The surface covered by this nanobody is mostly helical, with exposed hydrophobic side chains on one helix, flanked by basic residues, and acidic side chains on another. It belongs to a Co-chaperone DjlA N-terminal domain-containing protein from a Rhodospirillaceae bacterium. All structures and binding outcomes here were computed, not measured.

Target sequence: MRQELQELKVEIYQDGSVDADEVKTLRTVLRLYGLGEQEARLLLDINNVLSRHDRHTDFDALLVESITDYVLDDDKVLSQDKLNWLKENVFKDDRIDQNEKNIIAQIDKTAKTMPPGFGDLLRA

Starting nanobody, numbered sequentially: QVQLQESGGGLVQAGGSLRLSCAASGRDLSDFVIGWFRQAPGTEREFVAAIEWKDGKTYYADSVKGRFTISIDKAKNTVYLQMNSLKPEDTAVYYCAAIPIDTSLRAEGYWGQGTQVTVSS

Predicted complex (target, then binder):
């Protein structure tokens, strides 16, 4: 994981919050260095730390966009492997927060092809 | 619309230095990060270095930290990449890119045509 992302993670975890400058830095790093599995996991970890009572509009938008971009290929296809990844990393337990619901909705809106079983996530 | 023109590429022996230039025109760059990506034949394009136009914050790939330095001359609308201690693995086409900050991860950046850097052993 990039040193810049590790430093941001530490700062966010210490405060339990994320400000607009930190979201700007996250977005810039993802655009310059790329968005892979480690980066997607980091964003989900940050989401779990942030207060559910505070609105983090810039971060919430980045999270939904990034996970959607990570799991869909260039042809907007959700593979079985990425569906499994979503189940393991986004839906670890029975409780799903609003950002996680928004991720599934965005994938549904964006994907051209989905494997069997994706529809079960829409009903969760 | 942003237009980018690279220059300064060439052939150099390992251990040598080159300075790349990226002249930008067309619009205000205050909300951009400007930088360099490179691509060797048969590989994916990879990030090299970038600088935020407004704040001067720099970003470097691990493979070039300590050897490459990025800088801005705002009066000339030009970004420079000073490449020292060059290695054969630095051989690539180097592309200048201008990427708008605070846009979609899929928003198109502006790209130059590329300049070849060849480092002989």
């Amino acid at each position: 994981m990039r040193q810049e992302l590790q430093e941001l993670k530490v700062e966010i975890y210490q405060d339990g919050s994320v400000d607009a400058d930190e979201v700007k830095t996250l977005r810039t790093v993802l655009r310059l260095y790329g968005l892979g599995e480690q980066e997607a996991r980091l964003l989900l970890d940050i989401n779990n730390v942030l207060s559910r009572h505070d609105r983090h509009t810039d971060f919430d938008a980045l999270l939904v966009e990034s996970i959607t971009d990570y799991v869909l290929d260039d042809d907007k296809v959700l593979s079985q492997d990425k569906l499994n990844w979503l189940k393991e990393n986004v839906f670890k337990d029975d409780r799903i927060d609003q950002n996680e619901k928004n991720i599934i909705a965005q994938i549904d809106k964006t994907a051209k092809t989905m494997p069997p079983g994706f529809g079960d996530l829409l009903r969760a | 619309q942003v237009q980018l023109q690279e220059s300064g590429g060439g052939l150099v022996q390992a251990g040598g230095s080159l300075r790349l230039s990226c002249a930008a025109s067309g619009r205000d760059l205050s909300d951009f990060v400007i930088g360099w990506f490179r691509q060797a034949p048969g590989t994916e394009r990879e990030f090299v270095a970038a600088i935020e136009w407004k704040d001067g914050k720099t970003y470097y790939a691990d493979s070039v930290k300590g050897r490459f330095t990025i800088s801005i001359d705002k009066a000339k609308n030009t970004v420079y990449l000073q490449m020292n201690s060059l290695k054969p693995e630095d051989t690539a086409v180097y592309y200048c890119a201008a990427i708008p900050i605070d846009t979609s991860l899929r928003a198109e950046g502006y790209w130059g045509q590329g300049t070849q850097v060849t480092v002989s052993s």

Each design was made from the running best and compared with it. Substituted residues are always the nanobody's.

The first design combined A50Y in CDR2 with S104W and L105H in CDR3. A50 had rested on target L32, S104 had hydrogen-bonded to target R31 and E65, and L105 had nestled among target R31, L62, E65 and S66. Predicted binding was greatly reduced. No reliable pose emerged, perhaps because aromatic rings crowded closely fitted sites.

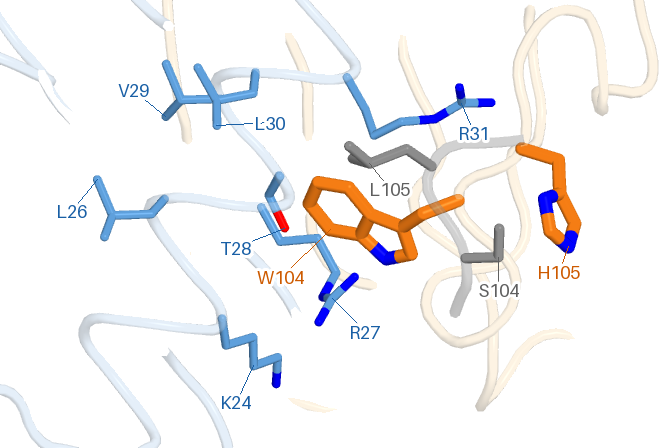
L105H and S104W near target R27 and R31, with old side chains gray, new ones orange and target residues blue. These views use one predicted model apiece and draw its polar contacts as dashes; only those that persist from model to model count as bonds in the text.

A50W and K57W placed tryptophans in CDR2, where A50 touched target L32 and K57 hydrogen-bonded to target T25. The pair was predicted to be very damaging. The complex could not be modelled with confidence; too much bulk against the helix is a plausible cause.

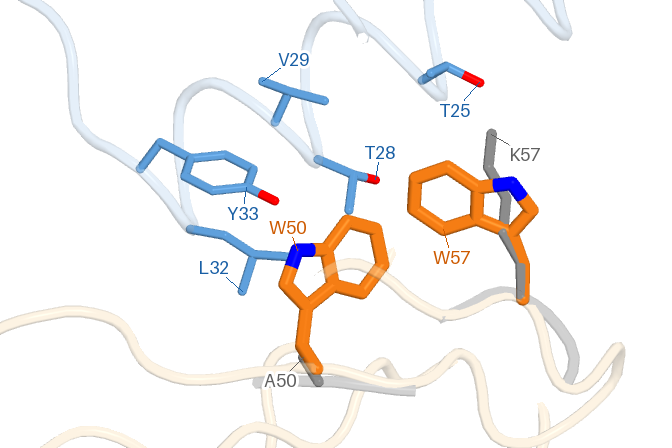
A50W and K57W laid onto the earlier pose, beside target T25, T28 and L32.

Next came V33T, T103D and L105H. V33, in CDR1, lay against target L32, T103 hydrogen-bonded to target R27 and R31, and L105 sat between the helices. Predicted affinity decreased. T33 still reached L32, but D103 approached the like charge of target D58, H105 only grazed E65, and neighboring CDR3 bonds to E65 and D69 disappeared. Repulsion and lost packing may both have contributed.

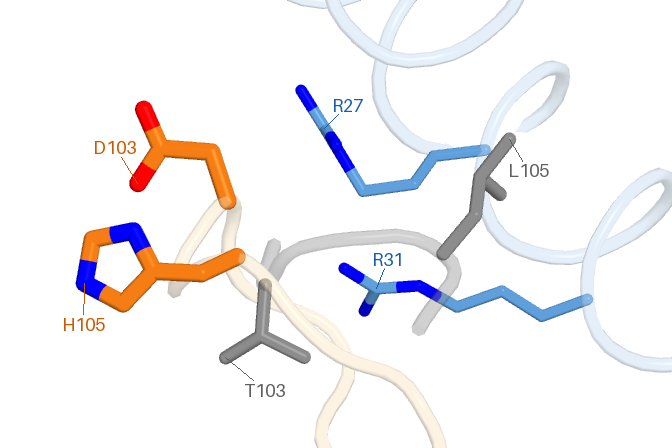
L105H and T103D near target R27 and R31, with the old binder laid onto the new pose.

Y59N, I101L and T103L replaced a CDR2 tyrosine covering target T28 and L32, a CDR3 isoleucine against target K24, and the threonine bonded to R27 and R31. Together they were predicted to impair binding severely. Without a dependable pose, the loss of the aromatic ring is only one candidate explanation.

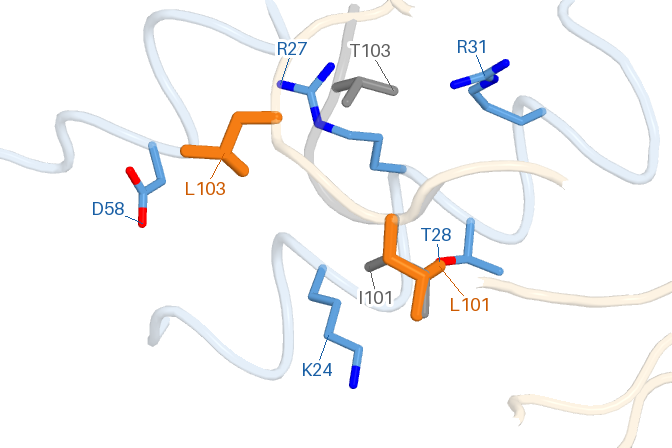
T103L and I101L laid onto the earlier pose, near target K24, R27 and R31.

I99P and S104G altered CDR3, where I99 leaned on target R31 and S104 bonded to R31 and E65. This design was predicted to be harmful. P99 merely brushed target L32, G104 made little contact, and nanobody T103 lost its bond to R31. Proline restricts a backbone and glycine loosens it, so the loop's shape may have suffered.

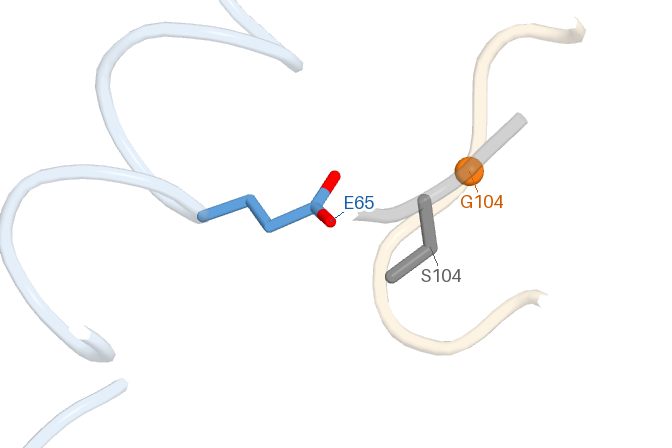
S104G beside target E65, with the old binder laid onto the new pose.

E52A removed a CDR2 salt bridge to target K24, while L105D put a charge in place of the leucine between the helices. Predicted binding was essentially unchanged. The pose shifted, however: nanobody V33 and A50 left target L32, V33 and F47 met target V29, and D105 kept just a backbone bond to R31. The new arrangement may have compensated for the lost packing.

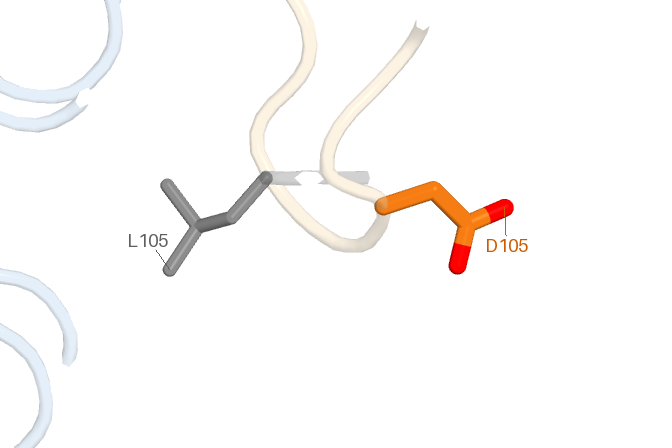
L105D, with the old binder laid onto the new pose and no target residue close enough to draw.

K54D changed a CDR2 lysine with no steady contact, and R106H a CDR3 arginine that formed a salt bridge with target D69 but lay near target K76. Predicted binding was improved, and this became the running best. H106 hydrogen-bonded to D69 and lay against E65. D54 only skimmed target K24, whose salt bridge passed from nanobody E52 and D55 to D31. Removing positive charge near target lysines probably helped, though neither substitution was tested alone.

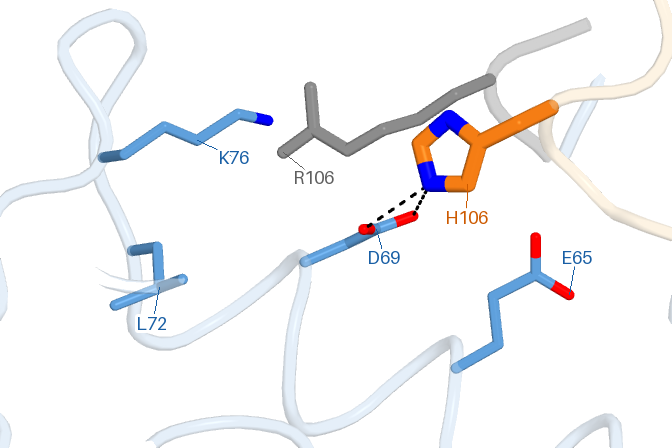
R106H with target E65, D69, L72 and K76.

The following design carried K57R, P100D and D102G. K57 now scarcely reached target T25; in CDR3, P100 made a backbone bond to target R31 and D102 brushed R27. The set was predicted to be tolerated, with no gain, and was not kept. R57 settled against T25, but D100 had no steady contact and nanobody L105 exchanged target L62 and S66 for L30. Gains and losses apparently cancelled.

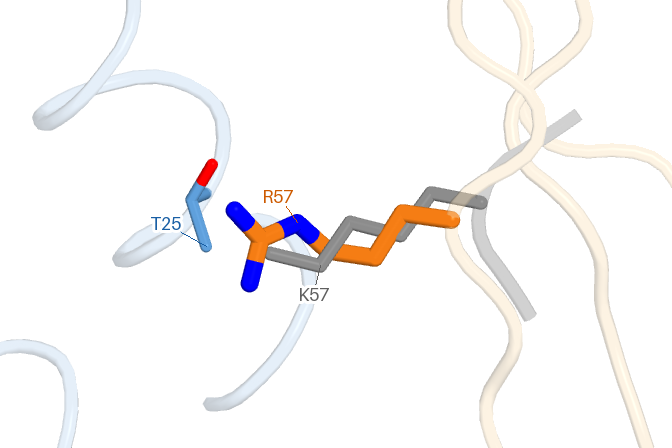
K57R beside target T25.

K57R was then paired with A107G, at a CDR3 alanine whose backbone bonded to target R31. These were predicted to be harmless, and the running best stood. R57 hardly touched T25, while G107 preserved the bond, which needs no side chain.

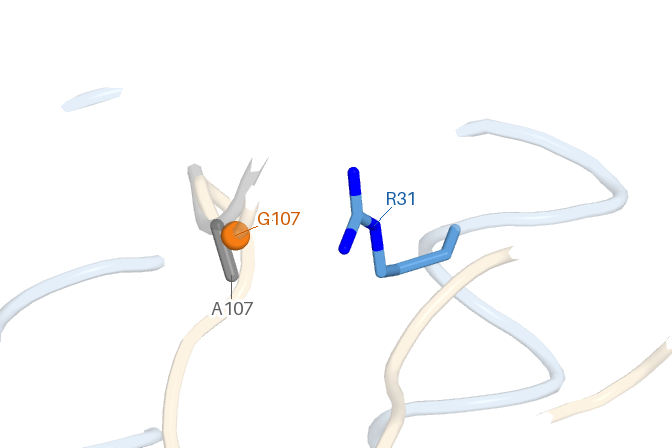
A107G beside target R31.

P100D and D102G returned with G109T, at a CDR3 glycine that just reached target R31. P100 still had its backbone bond to R31, and D102 its slight contact with R27. Predicted affinity increased, and all three were carried forward. D100 retained the R31 bond, the G102 backbone bonded to R27, and T109 added a hydrogen bond to R31. Since the other two had brought no gain alongside K57R, the threonine is the likeliest contributor, though it may depend on them.

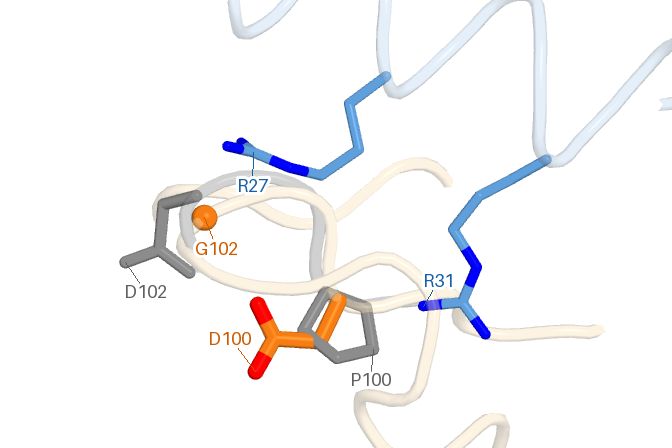
P100D and D102G with target R27 and R31.

D31W and L105D replaced the CDR1 aspartate paired with target K24 and the leucine that now touched target R27, L30, L62, E65 and S66. Predicted binding was sharply reduced. W31 and D105 made only glancing contacts, and nanobody S104 lost its bond to E65, although E52 regained K24. A carboxylate probably suits the site beside E65 poorly, and here no compensation was apparent.

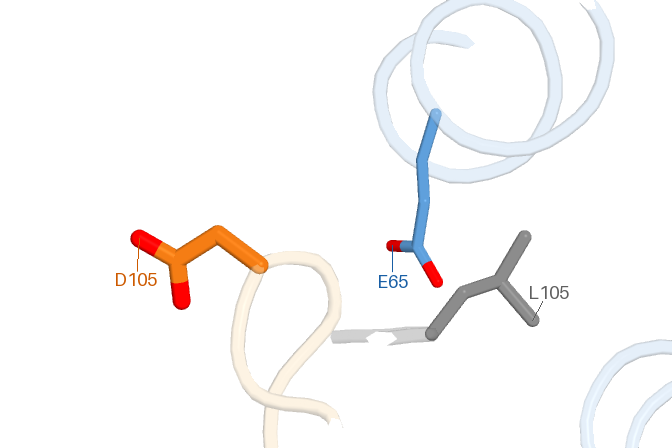
L105D beside target E65, with the old binder laid onto the new pose.

E52S was combined with A107G. By now E52 only grazed target T28, while A107 retained its backbone bond to R31. The pair was predicted to be advantageous and joined the running best. S52 had no steady contact, G107 kept the bond, and nanobody I99 and I101 lost some packing, so the contacts do not explain the gain.

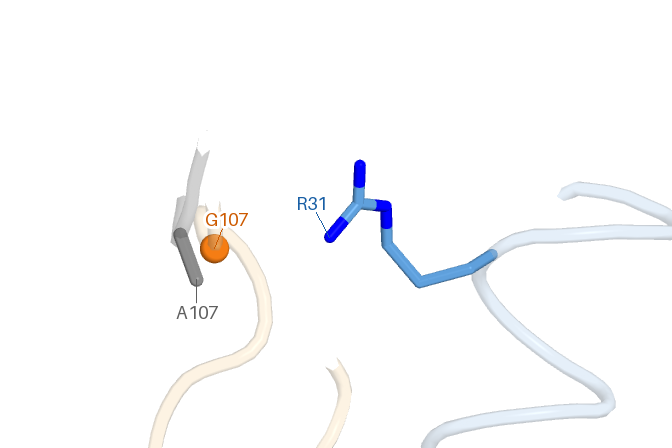
A107G with target R31.

I101H and L105E made two hydrophobic CDR3 residues polar. I101 had lain against target K24 with its backbone bonded to R27, and L105 had spanned both helices. Predicted affinity decreased steeply. H101 kept K24 and bonded to target T28, but E105 lost steady contact, and nanobody S104, H106 and G107 lost their bonds. The leucine had probably been holding this stretch in place.

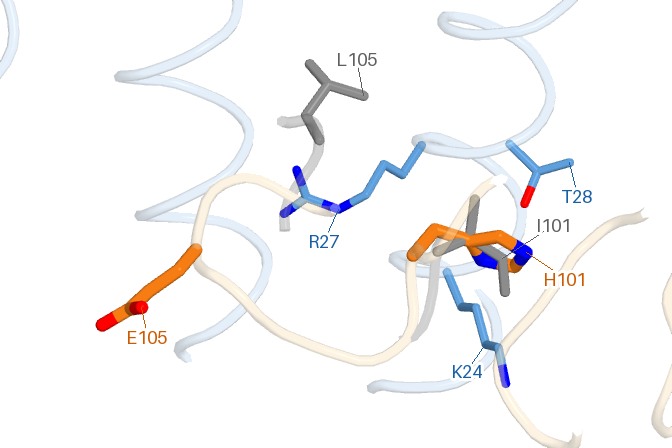
L105E and I101H near target K24, R27 and T28, with the old binder laid onto the new pose.

V33L and A50L enlarged two residues touching target L32, with V33 also touching T28. They were predicted to impair binding. L50 stayed on L32, but L33 kept only T28, and nanobody L105 lost target L30. Despite new contacts elsewhere, the larger side chains seem to have fitted less well around L32.

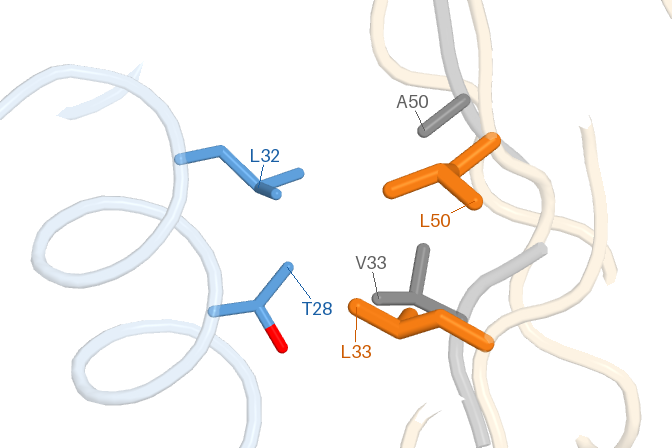
V33L and A50L with target T28 and L32.

Y59R, I101L and H106Q changed the tyrosine over target T28, L32 and Y33, the isoleucine at target K24 and R27, and the histidine bonded to target D69. The combination was predicted to be highly damaging. No trustworthy pose was found. Arginine may cover the hydrophobic patch poorly, but both Y59 variants came with I101L, so their effects cannot be separated.

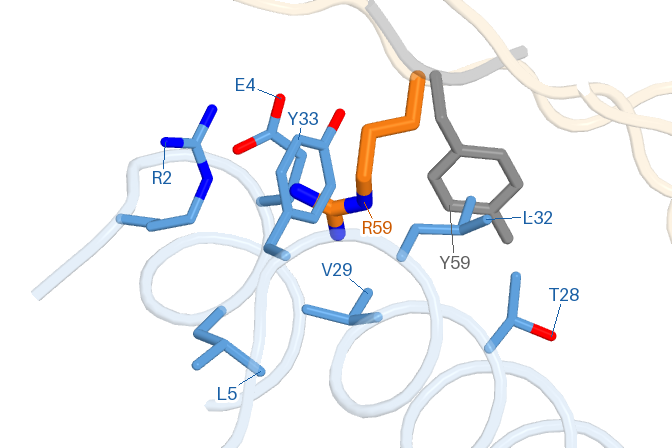
Y59R laid onto the earlier pose, near target T28, L32 and Y33.

The best design overall carried E52S, K54D, P100D, D102G, R106H, A107G and G109T. Its predicted binding was greatly improved over the start, with a confidently modelled interface.

Final sequence: QVQLQESGGGLVQAGGSLRLSCAASGRDLSDFVIGWFRQAPGTEREFVAAISWDDGKTYYADSVKGRFTISIDKAKNTVYLQMNSLKPEDTAVYYCAAIDIGTSLHGETYWGQGTQVTVSS

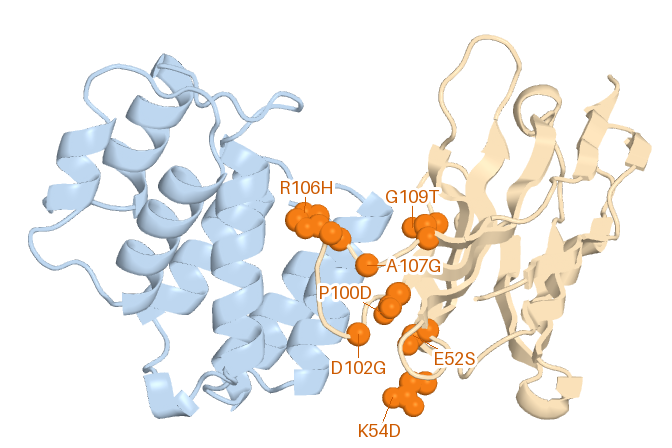
The final complex, target pale blue and nanobody pale orange, with side chains that differ from the start as orange spheres.

For this target, the predictions favor a close hydrophobic fit around L32 and Y33, supplied by nanobody V33, F47, Y59 and a small A50, together with L105 between the helices and I101 against target K24. Around that core they favor acids at nanobody 31 and 54, both finally paired with K24; CDR3 backbone bonds to target R27 and R31; and modest polar side chains, with S104 bonded to target E65, H106 to D69 and T109 to R31. Nanobody 52 needs no charge, and 107 no side chain.

Although every substitution was tested in combination, the predictions argue against extra bulk at nanobody 50, against replacing Y59, I101 or S104, and against polar or charged residues at 105, tolerated only in a design whose pose shifted.